# A nanobody against an Asp23/Gls24 family protein

The target is an Asp23/Gls24 family envelope stress response protein from unclassified Lachnospiraceae.

Target sequence: MDYEKNINCERHVKIANDVVGKIAAIAALEVEGVSAMGNNITTEIMGKVGMKNLMKNVKVEILSGKVNVELAITVDYGMNIPGLSQNVQTRVKQAIENMTSLEVGDVNVRIAGINLVKED

Starting nanobody, numbered sequentially like the target: QVQLQESGGGLVQPGGSLRLSCAASGRISSSYTSSWFRQAPGKEREFVAVAFSKVGYTFYADSVQGRFTVSRDDAKNTVYLQMNSLKPEDTAVYYCAITELRPGYGISDYWGQGTQVTVSS

Predicted structure:
Amino acid sequence: MDYEKNINCERHVKIANDVVGKIAAIAALEVEGVSAMGNNITTEIMGKVGMKNLMKNVKVEILSGKVNVELAITVDYGMNIPGLSQNVQTRVKQAIENMTSLEVGDVNVRIAGINLVKED
Amino acid sequence: QVQLQESGGGLVQPGGSLRLSCAASGRISSSYTSSWFRQAPGKEREFVAVAFSKVGYTFYADSVQGRFTVSRDDAKNTVYLQMNSLKPEDTAVYYCAITELRPGYGISDYWGQGTQVTVSS
Repeated sequence: MDYEKNINCERHVKIANDVVGKIAAIAALEVEGVSAMGNNITTEIMGKVGMKNLMKNVKVEILSGKVNVELAITVDYGMNIPGLSQNVQTRVKQAIENMTSLEVGDVNVRIAGINLVKED
Repeated sequence: QVQLQESGGGLVQPGGSLRLSCAASGRISSSYTSSWFRQAPGKEREFVAVAFSKVGYTFYADSVQGRFTVSRDDAKNTVYLQMNSLKPEDTAVYYCAITELRPGYGISDYWGQGTQVTVSS
């Protein structure tokens, strides 16, 4: 039994999936090599309408007191995709657990695209 | 390694303001998250605020939204928490935390020692 689950049971009911989804999306974008959420490589700051479009590429499920997240991302050309995916999983899990006190189960990362834009 | 030191805490009257500083020593990668947590006597640590460095987004606990502001000065390697309209329930030890992802080395969490904030008439 996870002590976090027992403490957060009532607070878990009050935390909306969109809050968890926002945390997940922003944490994923913080990882070096992640260009965008989904297949769109426009990476402007998303504090408004952009955040709603960002959320289309994040799915959040809360089952048995655990948060499960699915993310679709575009990555920079030439990245070590297995390593990058693991970094995204770790960063998203940590961010959700630190900010919400919820336990994260699975973080599934799908590569939706590769950013082929040449730097410079 | 990164070491964090909070400062700026103290005693203040309700409705007052304080600005906490979190100075980091050592090199932090360009992609990091800075966070503030607090712990009141006899209670669990709770989240206060977070600033994501790359995306530039900030997120606040509901209890402090509109009253607290996170900012940072990368040239000084310092993170700030501006606390306005303070209430007695804001009394706690405030901790800063910095999380960085270093390619090839994983996630690193750094925590400060805490600074006491007391809001009392």

All structures and binding changes here are a computational model's predictions, not observations.

## 1. Phe59Pro

The binder's Phe59, in CDR2, rests against target Val19. Can proline take its place? The modelled interface deteriorates, and no reliable binding pose emerges. Proline offers less hydrophobic surface and restricts the backbone, and either could be responsible.

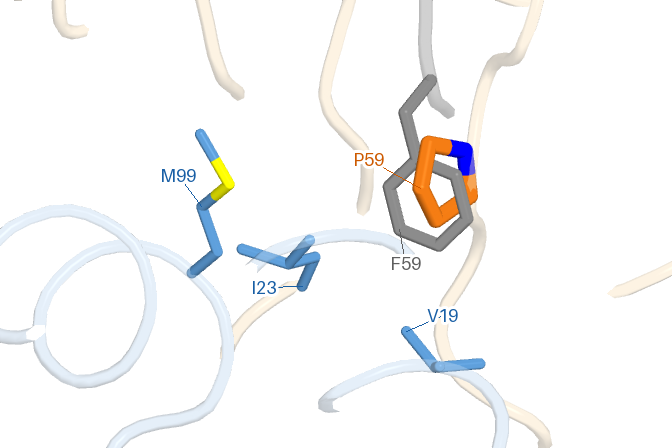
Phe59Pro, with the old side chain gray, the new one orange, and target Val19, Ile23 and Met99 blue. The close-ups each come from a single predicted structure, whose polar contacts are dashed; the text goes by what most predictions agree on, which may be fewer bonds.

## 2. Asp109Glu

Asp109, in the binder's CDR3, hydrogen-bonds to target Gln94. What does an extra methylene do? The change is computed to be favorable, and this design becomes the reference. Glu109 bonds to both Gln94 and Asn98, probably because its longer reach serves both target amides. Binder Lys54 also gains a bond to the backbone of target Val34.

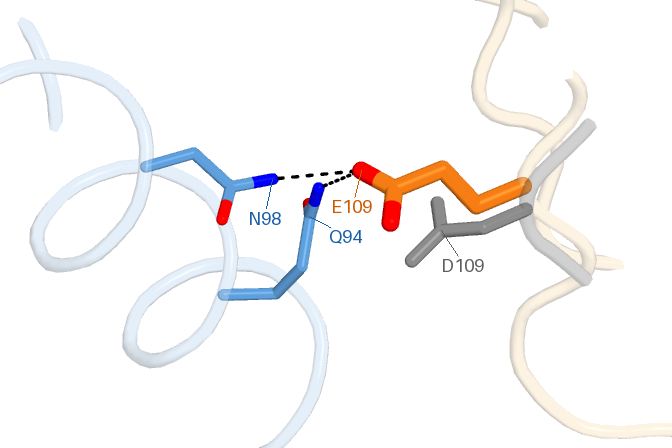
Asp109Glu with target Gln94 and Asn98.

## 3. Leu101Ile

CDR3's Leu101 lies against target Val31 and Asn87. Is its isomer interchangeable with it? By the model, this design is less likely to bind. Ile101 keeps both partners and, along with binder Thr99, adds contact with target Arg91, so the contacts do not explain the setback.

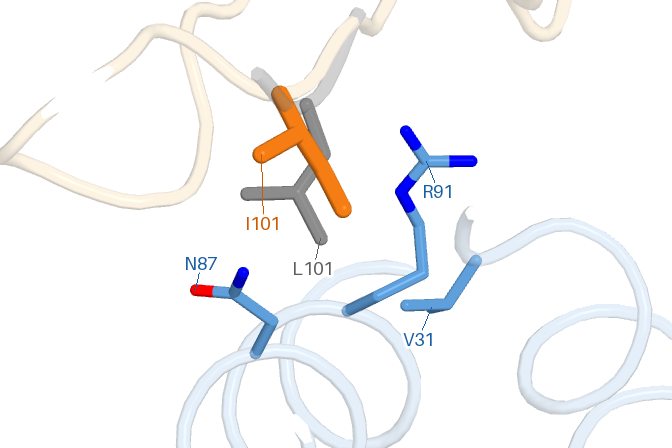
Leu101Ile with target Val31, Asn87 and Arg91.

## 4. Ser30Lys

Ser30, in CDR1, only grazes target Glu32. What happens with a positive charge near that acid? The change is predicted to be tolerated, with no clear gain, so the reference stays. Lys30 makes no lasting target contact, suggesting that a nearby opposite charge does not guarantee a salt bridge.

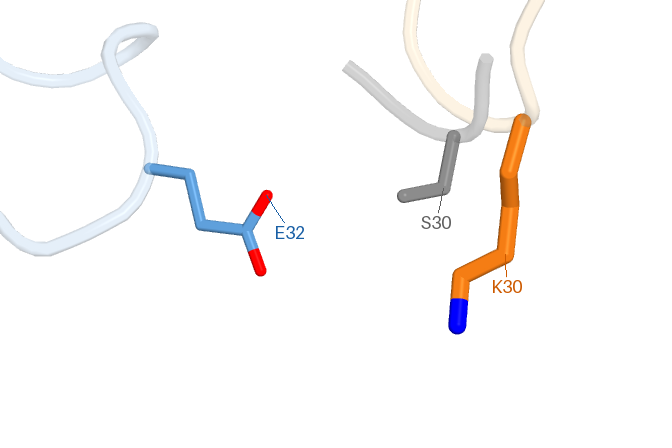
Ser30Lys with target Glu32.

## 5. Thr99Tyr

CDR3's Thr99 hydrogen-bonds to target Gln94. How does a large aromatic residue fare here? It is computed to be unfavorable. Tyr99 leans on Gln94 and bonds to target Asn98, but binder Glu109 loses its bonds to both. The ring seems to displace a useful neighbor.

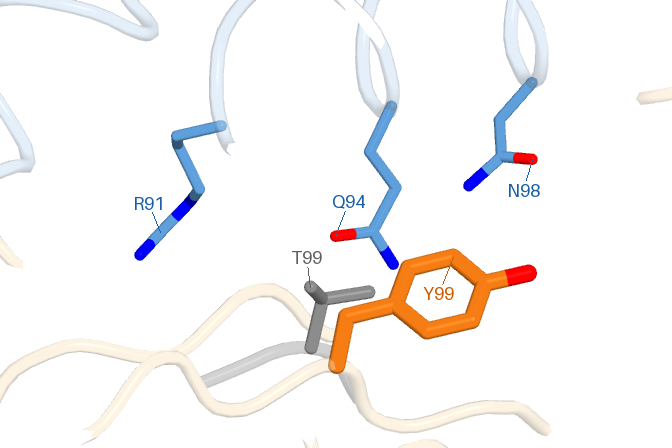
Thr99Tyr with target Arg91, Gln94 and Asn98.

## 6. Ser31Tyr

CDR1's Ser31 hydrogen-bonds to the backbone of target Glu30. Can tyrosine's hydroxyl do the same job? The modelled interface deteriorates sharply. Tyr31 merely brushes Glu30, and binder Lys54 loses a bond to the backbone of target Val31. The ring probably holds its hydroxyl too far out to replace serine's.

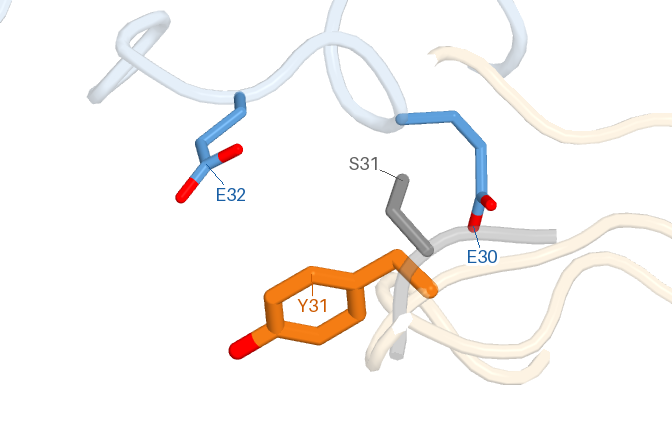
Ser31Tyr with target Glu30 and Glu32.

## 7. Pro103Glu

Pro103, in CDR3, makes only glancing contact with target Asn87. What if it becomes glutamate? The change is predicted to be damaging. Glu103 finds no steady partner, and binder Lys54 loses its bond to target Val34. Proline may matter because it shapes the loop.

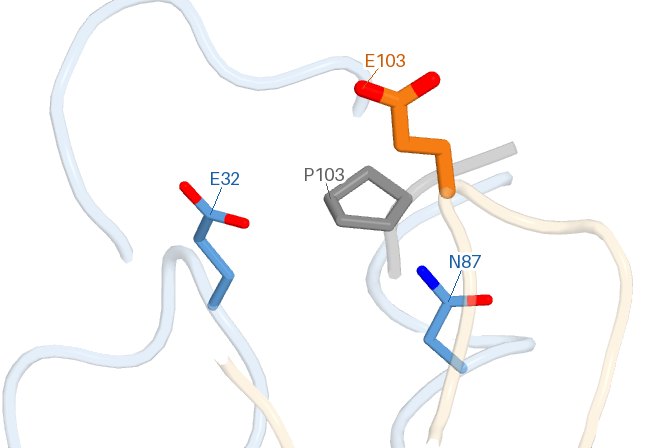
Pro103Glu with target Glu32 and Asn87.

## 8. Thr33Asn

CDR1's Thr33 hydrogen-bonds to target Arg91. Will another small polar residue serve? By the model, the design is far less likely to bind, and its placement is uncertain. Asparagine can also accept hydrogen bonds, so threonine's compact, branched shape may be what counts.

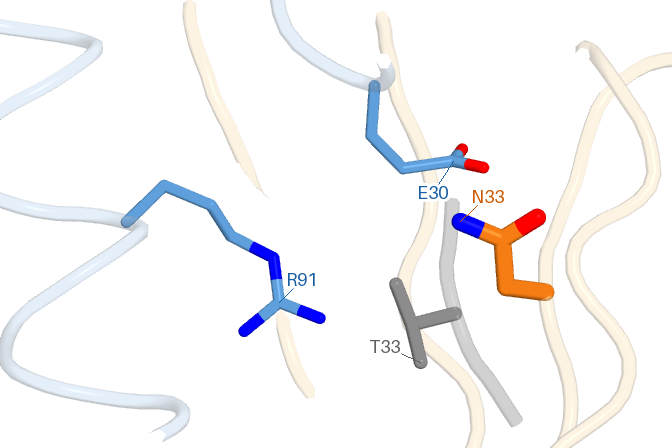
Thr33Asn with target Glu30 and Arg91.

## 9. Phe52His

CDR2's Phe52 nestles against target Ile26, Ala27, Glu30 and Met99. Is one aromatic ring as good as another? Histidine is computed to be strongly unfavorable, leaving no dependable pose. Its smaller, polar ring is probably a poor match for this largely hydrophobic patch.

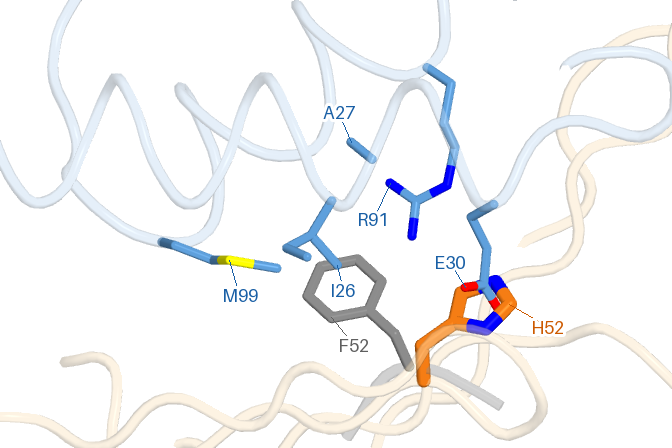
Phe52His, laid onto the earlier design's pose, with target Ile26, Ala27, Glu30, Arg91 and Met99.

## 10. Ser31Gly

Binder Ser31 bonds to the backbone of target Glu30. What if its side chain is removed? The predicted damage is severe, and the model cannot place the binder with confidence. Glycine, like tyrosine, lacks a hydroxyl close to the backbone, and it may also loosen CDR1.

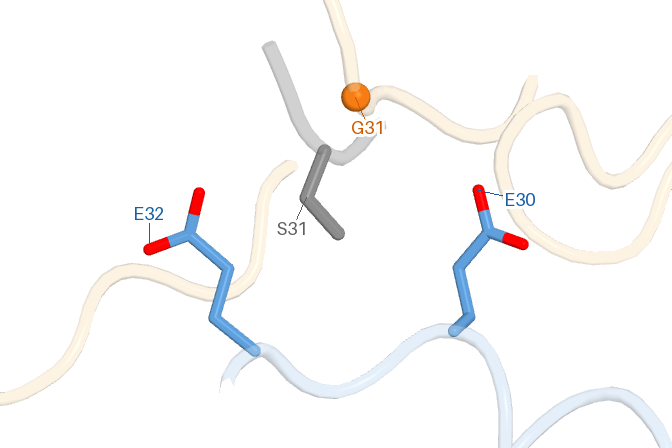
Ser31Gly, laid onto the earlier design's pose, with target Glu30 and Glu32.

## 11. Tyr57Asn

CDR2's Tyr57 covers target Ile26 and Met51. How does a short amide compare? The modelled interface deteriorates greatly, with no trustworthy pose. Asparagine presumably cannot supply the broad surface these hydrophobic side chains need.

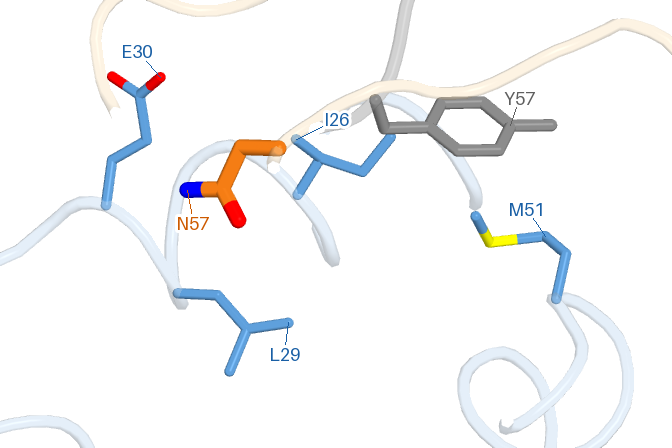
Tyr57Asn with target Ile26, Leu29, Glu30 and Met51.

## 12. Pro103Asn

Binder Pro103 just skims target Asn87. What about an uncharged replacement? This change is computed to be unfavorable. Asn103 has no stable target contact, binder Phe52 and Leu101 lose touch with target Ala27 and Val31 respectively, and binder Ser53 loses its backbone bond to target Glu30. Both replacements disturb distant contacts, which fits a structural role for proline.

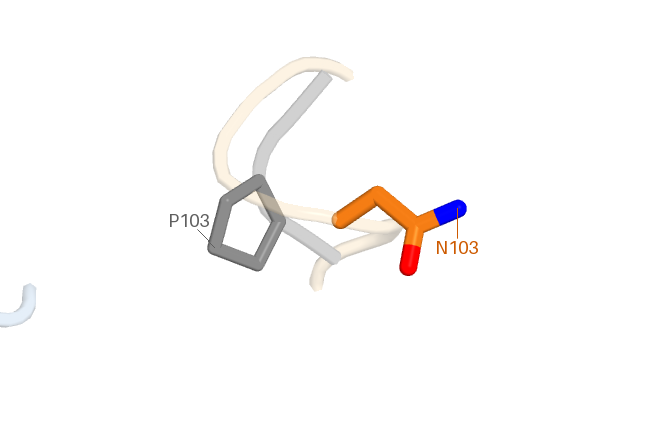
Pro103Asn, with the old binder laid onto the new pose and no target residue close enough to draw.

## 13. Ser31Ala

Binder Ser31 reaches the backbone of target Glu30 through its hydroxyl. Is a methyl group enough? By the model, binding becomes less likely, though the loss is milder than with tyrosine or glycine. Ala31 holds no steady contact, and binder Lys54 loses its bond to target Val34. Alanine probably preserves the fit while giving up the hydrogen bond.

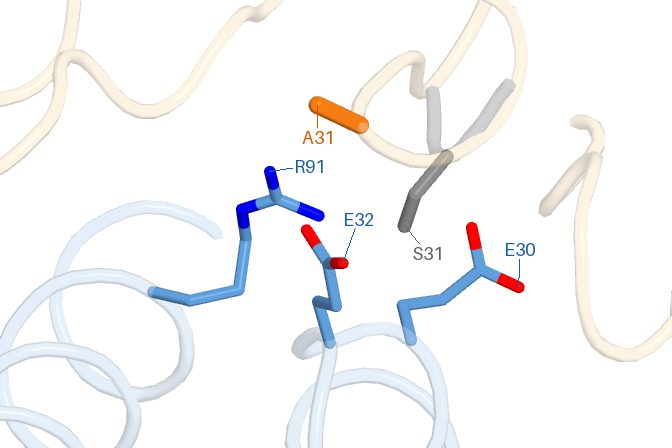
Ser31Ala with target Glu30, Glu32 and Arg91.

## 14. Phe59Thr

In the current reference, binder Phe59 lies across target Lys22, Ile23 and Ile26. Can threonine fill that space? The change is predicted to be highly damaging, and no convincing pose remains. Threonine lacks proline's backbone constraint, so the likely common cause is loss of the large hydrophobic ring.

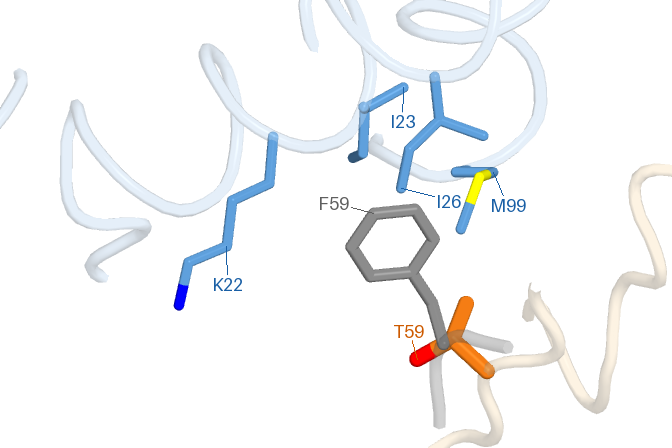
Phe59Thr with target Lys22, Ile23, Ile26 and Met99.

## 15. Thr99Ser

Binder Thr99 hydrogen-bonds to target Gln94. What follows from dropping its methyl group? The modelled interface improves, making this the new reference, with Glu109 retained. Ser99 bonds to target Arg91 through both backbone and side chain. Binder Thr33 gives up its bond to that arginine, while binder Tyr32 gains a backbone bond to target Glu30. Set beside tyrosine's result, this suggests that a small residue leaves room for a better polar network.

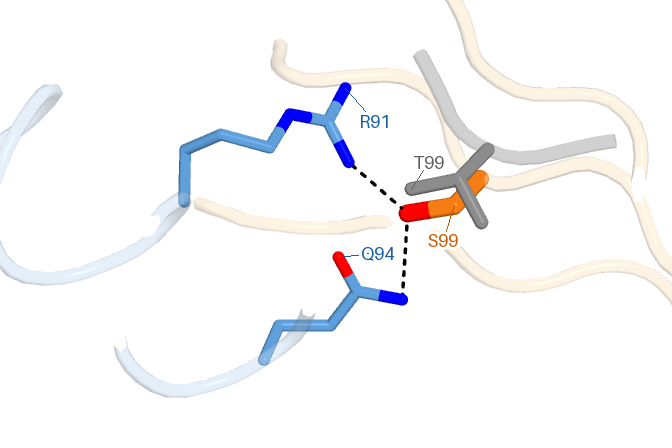
Thr99Ser with target Arg91 and Gln94.

## 16. Ser53His

CDR2's Ser53 bonds to target Glu30 through both backbone and side chain. What does histidine do here? It is predicted to be advantageous, and the design becomes the reference. Yet His53 keeps only the backbone bond, and binder Ser31 and Tyr32 lose their bonds to Glu30. The contacts leave this gain unexplained.

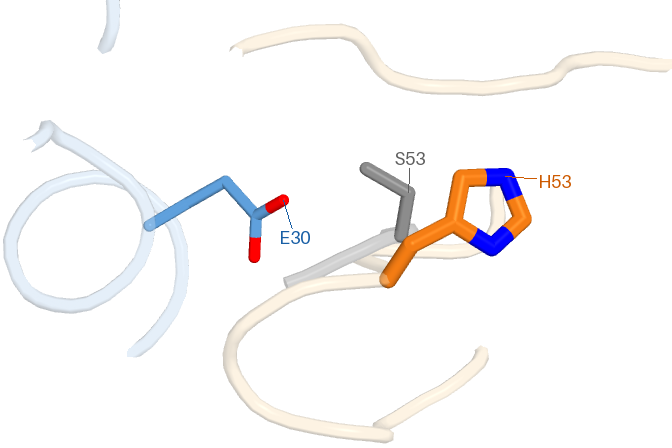
Ser53His with target Glu30.

## What does this target want?

The best design carries Ser53His + Thr99Ser + Asp109Glu. By the model, it is far more likely to bind than the starting nanobody, and its interface is predicted with confidence.

Final sequence: QVQLQESGGGLVQPGGSLRLSCAASGRISSSYTSSWFRQAPGKEREFVAVAFHKVGYTFYADSVQGRFTVSRDDAKNTVYLQMNSLKPEDTAVYYCAISELRPGYGISEYWGQGTQVTVSS

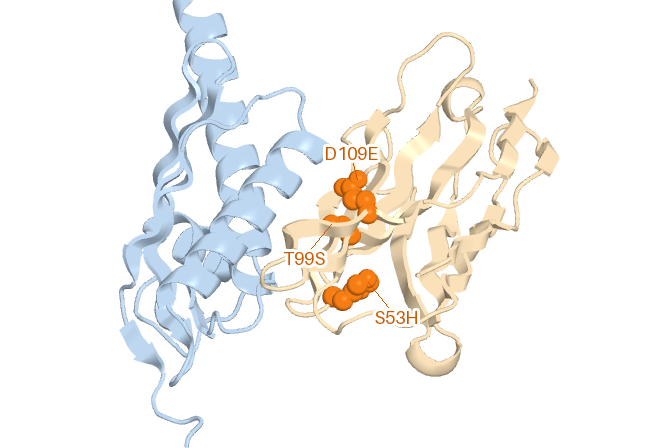
The final complex, with the target pale blue, the binder pale orange, and side chains that differ from the start as orange spheres.

The predictions favor large aromatic residues at binder positions 52, 57 and 59. Together they cover the mostly hydrophobic patch around target Ile26, including Ile23, Ala27, Met51 and Met99. Binder Phe47, Val50 and Val55 extend that cover, though they were never varied. Nearby, the backbone of binder residues 53 to 55 bonds to target Glu30, with histidine preferred over serine at 53.

Along the target helix bearing Arg91, Gln94 and Asn98, the model favors polar groups of suitable length: a small serine at binder position 99 and a longer glutamate at 109, with Leu101 and Ile107 packing alongside.

The predictions also favor keeping binder Ser31, Thr33 and Pro103, although none makes a steady target contact in the final design. They argue against smaller or more polar substitutes for the CDR2 aromatics, bulk at 31 or 99, and isoleucine at 101, and they show no benefit from lysine at 30.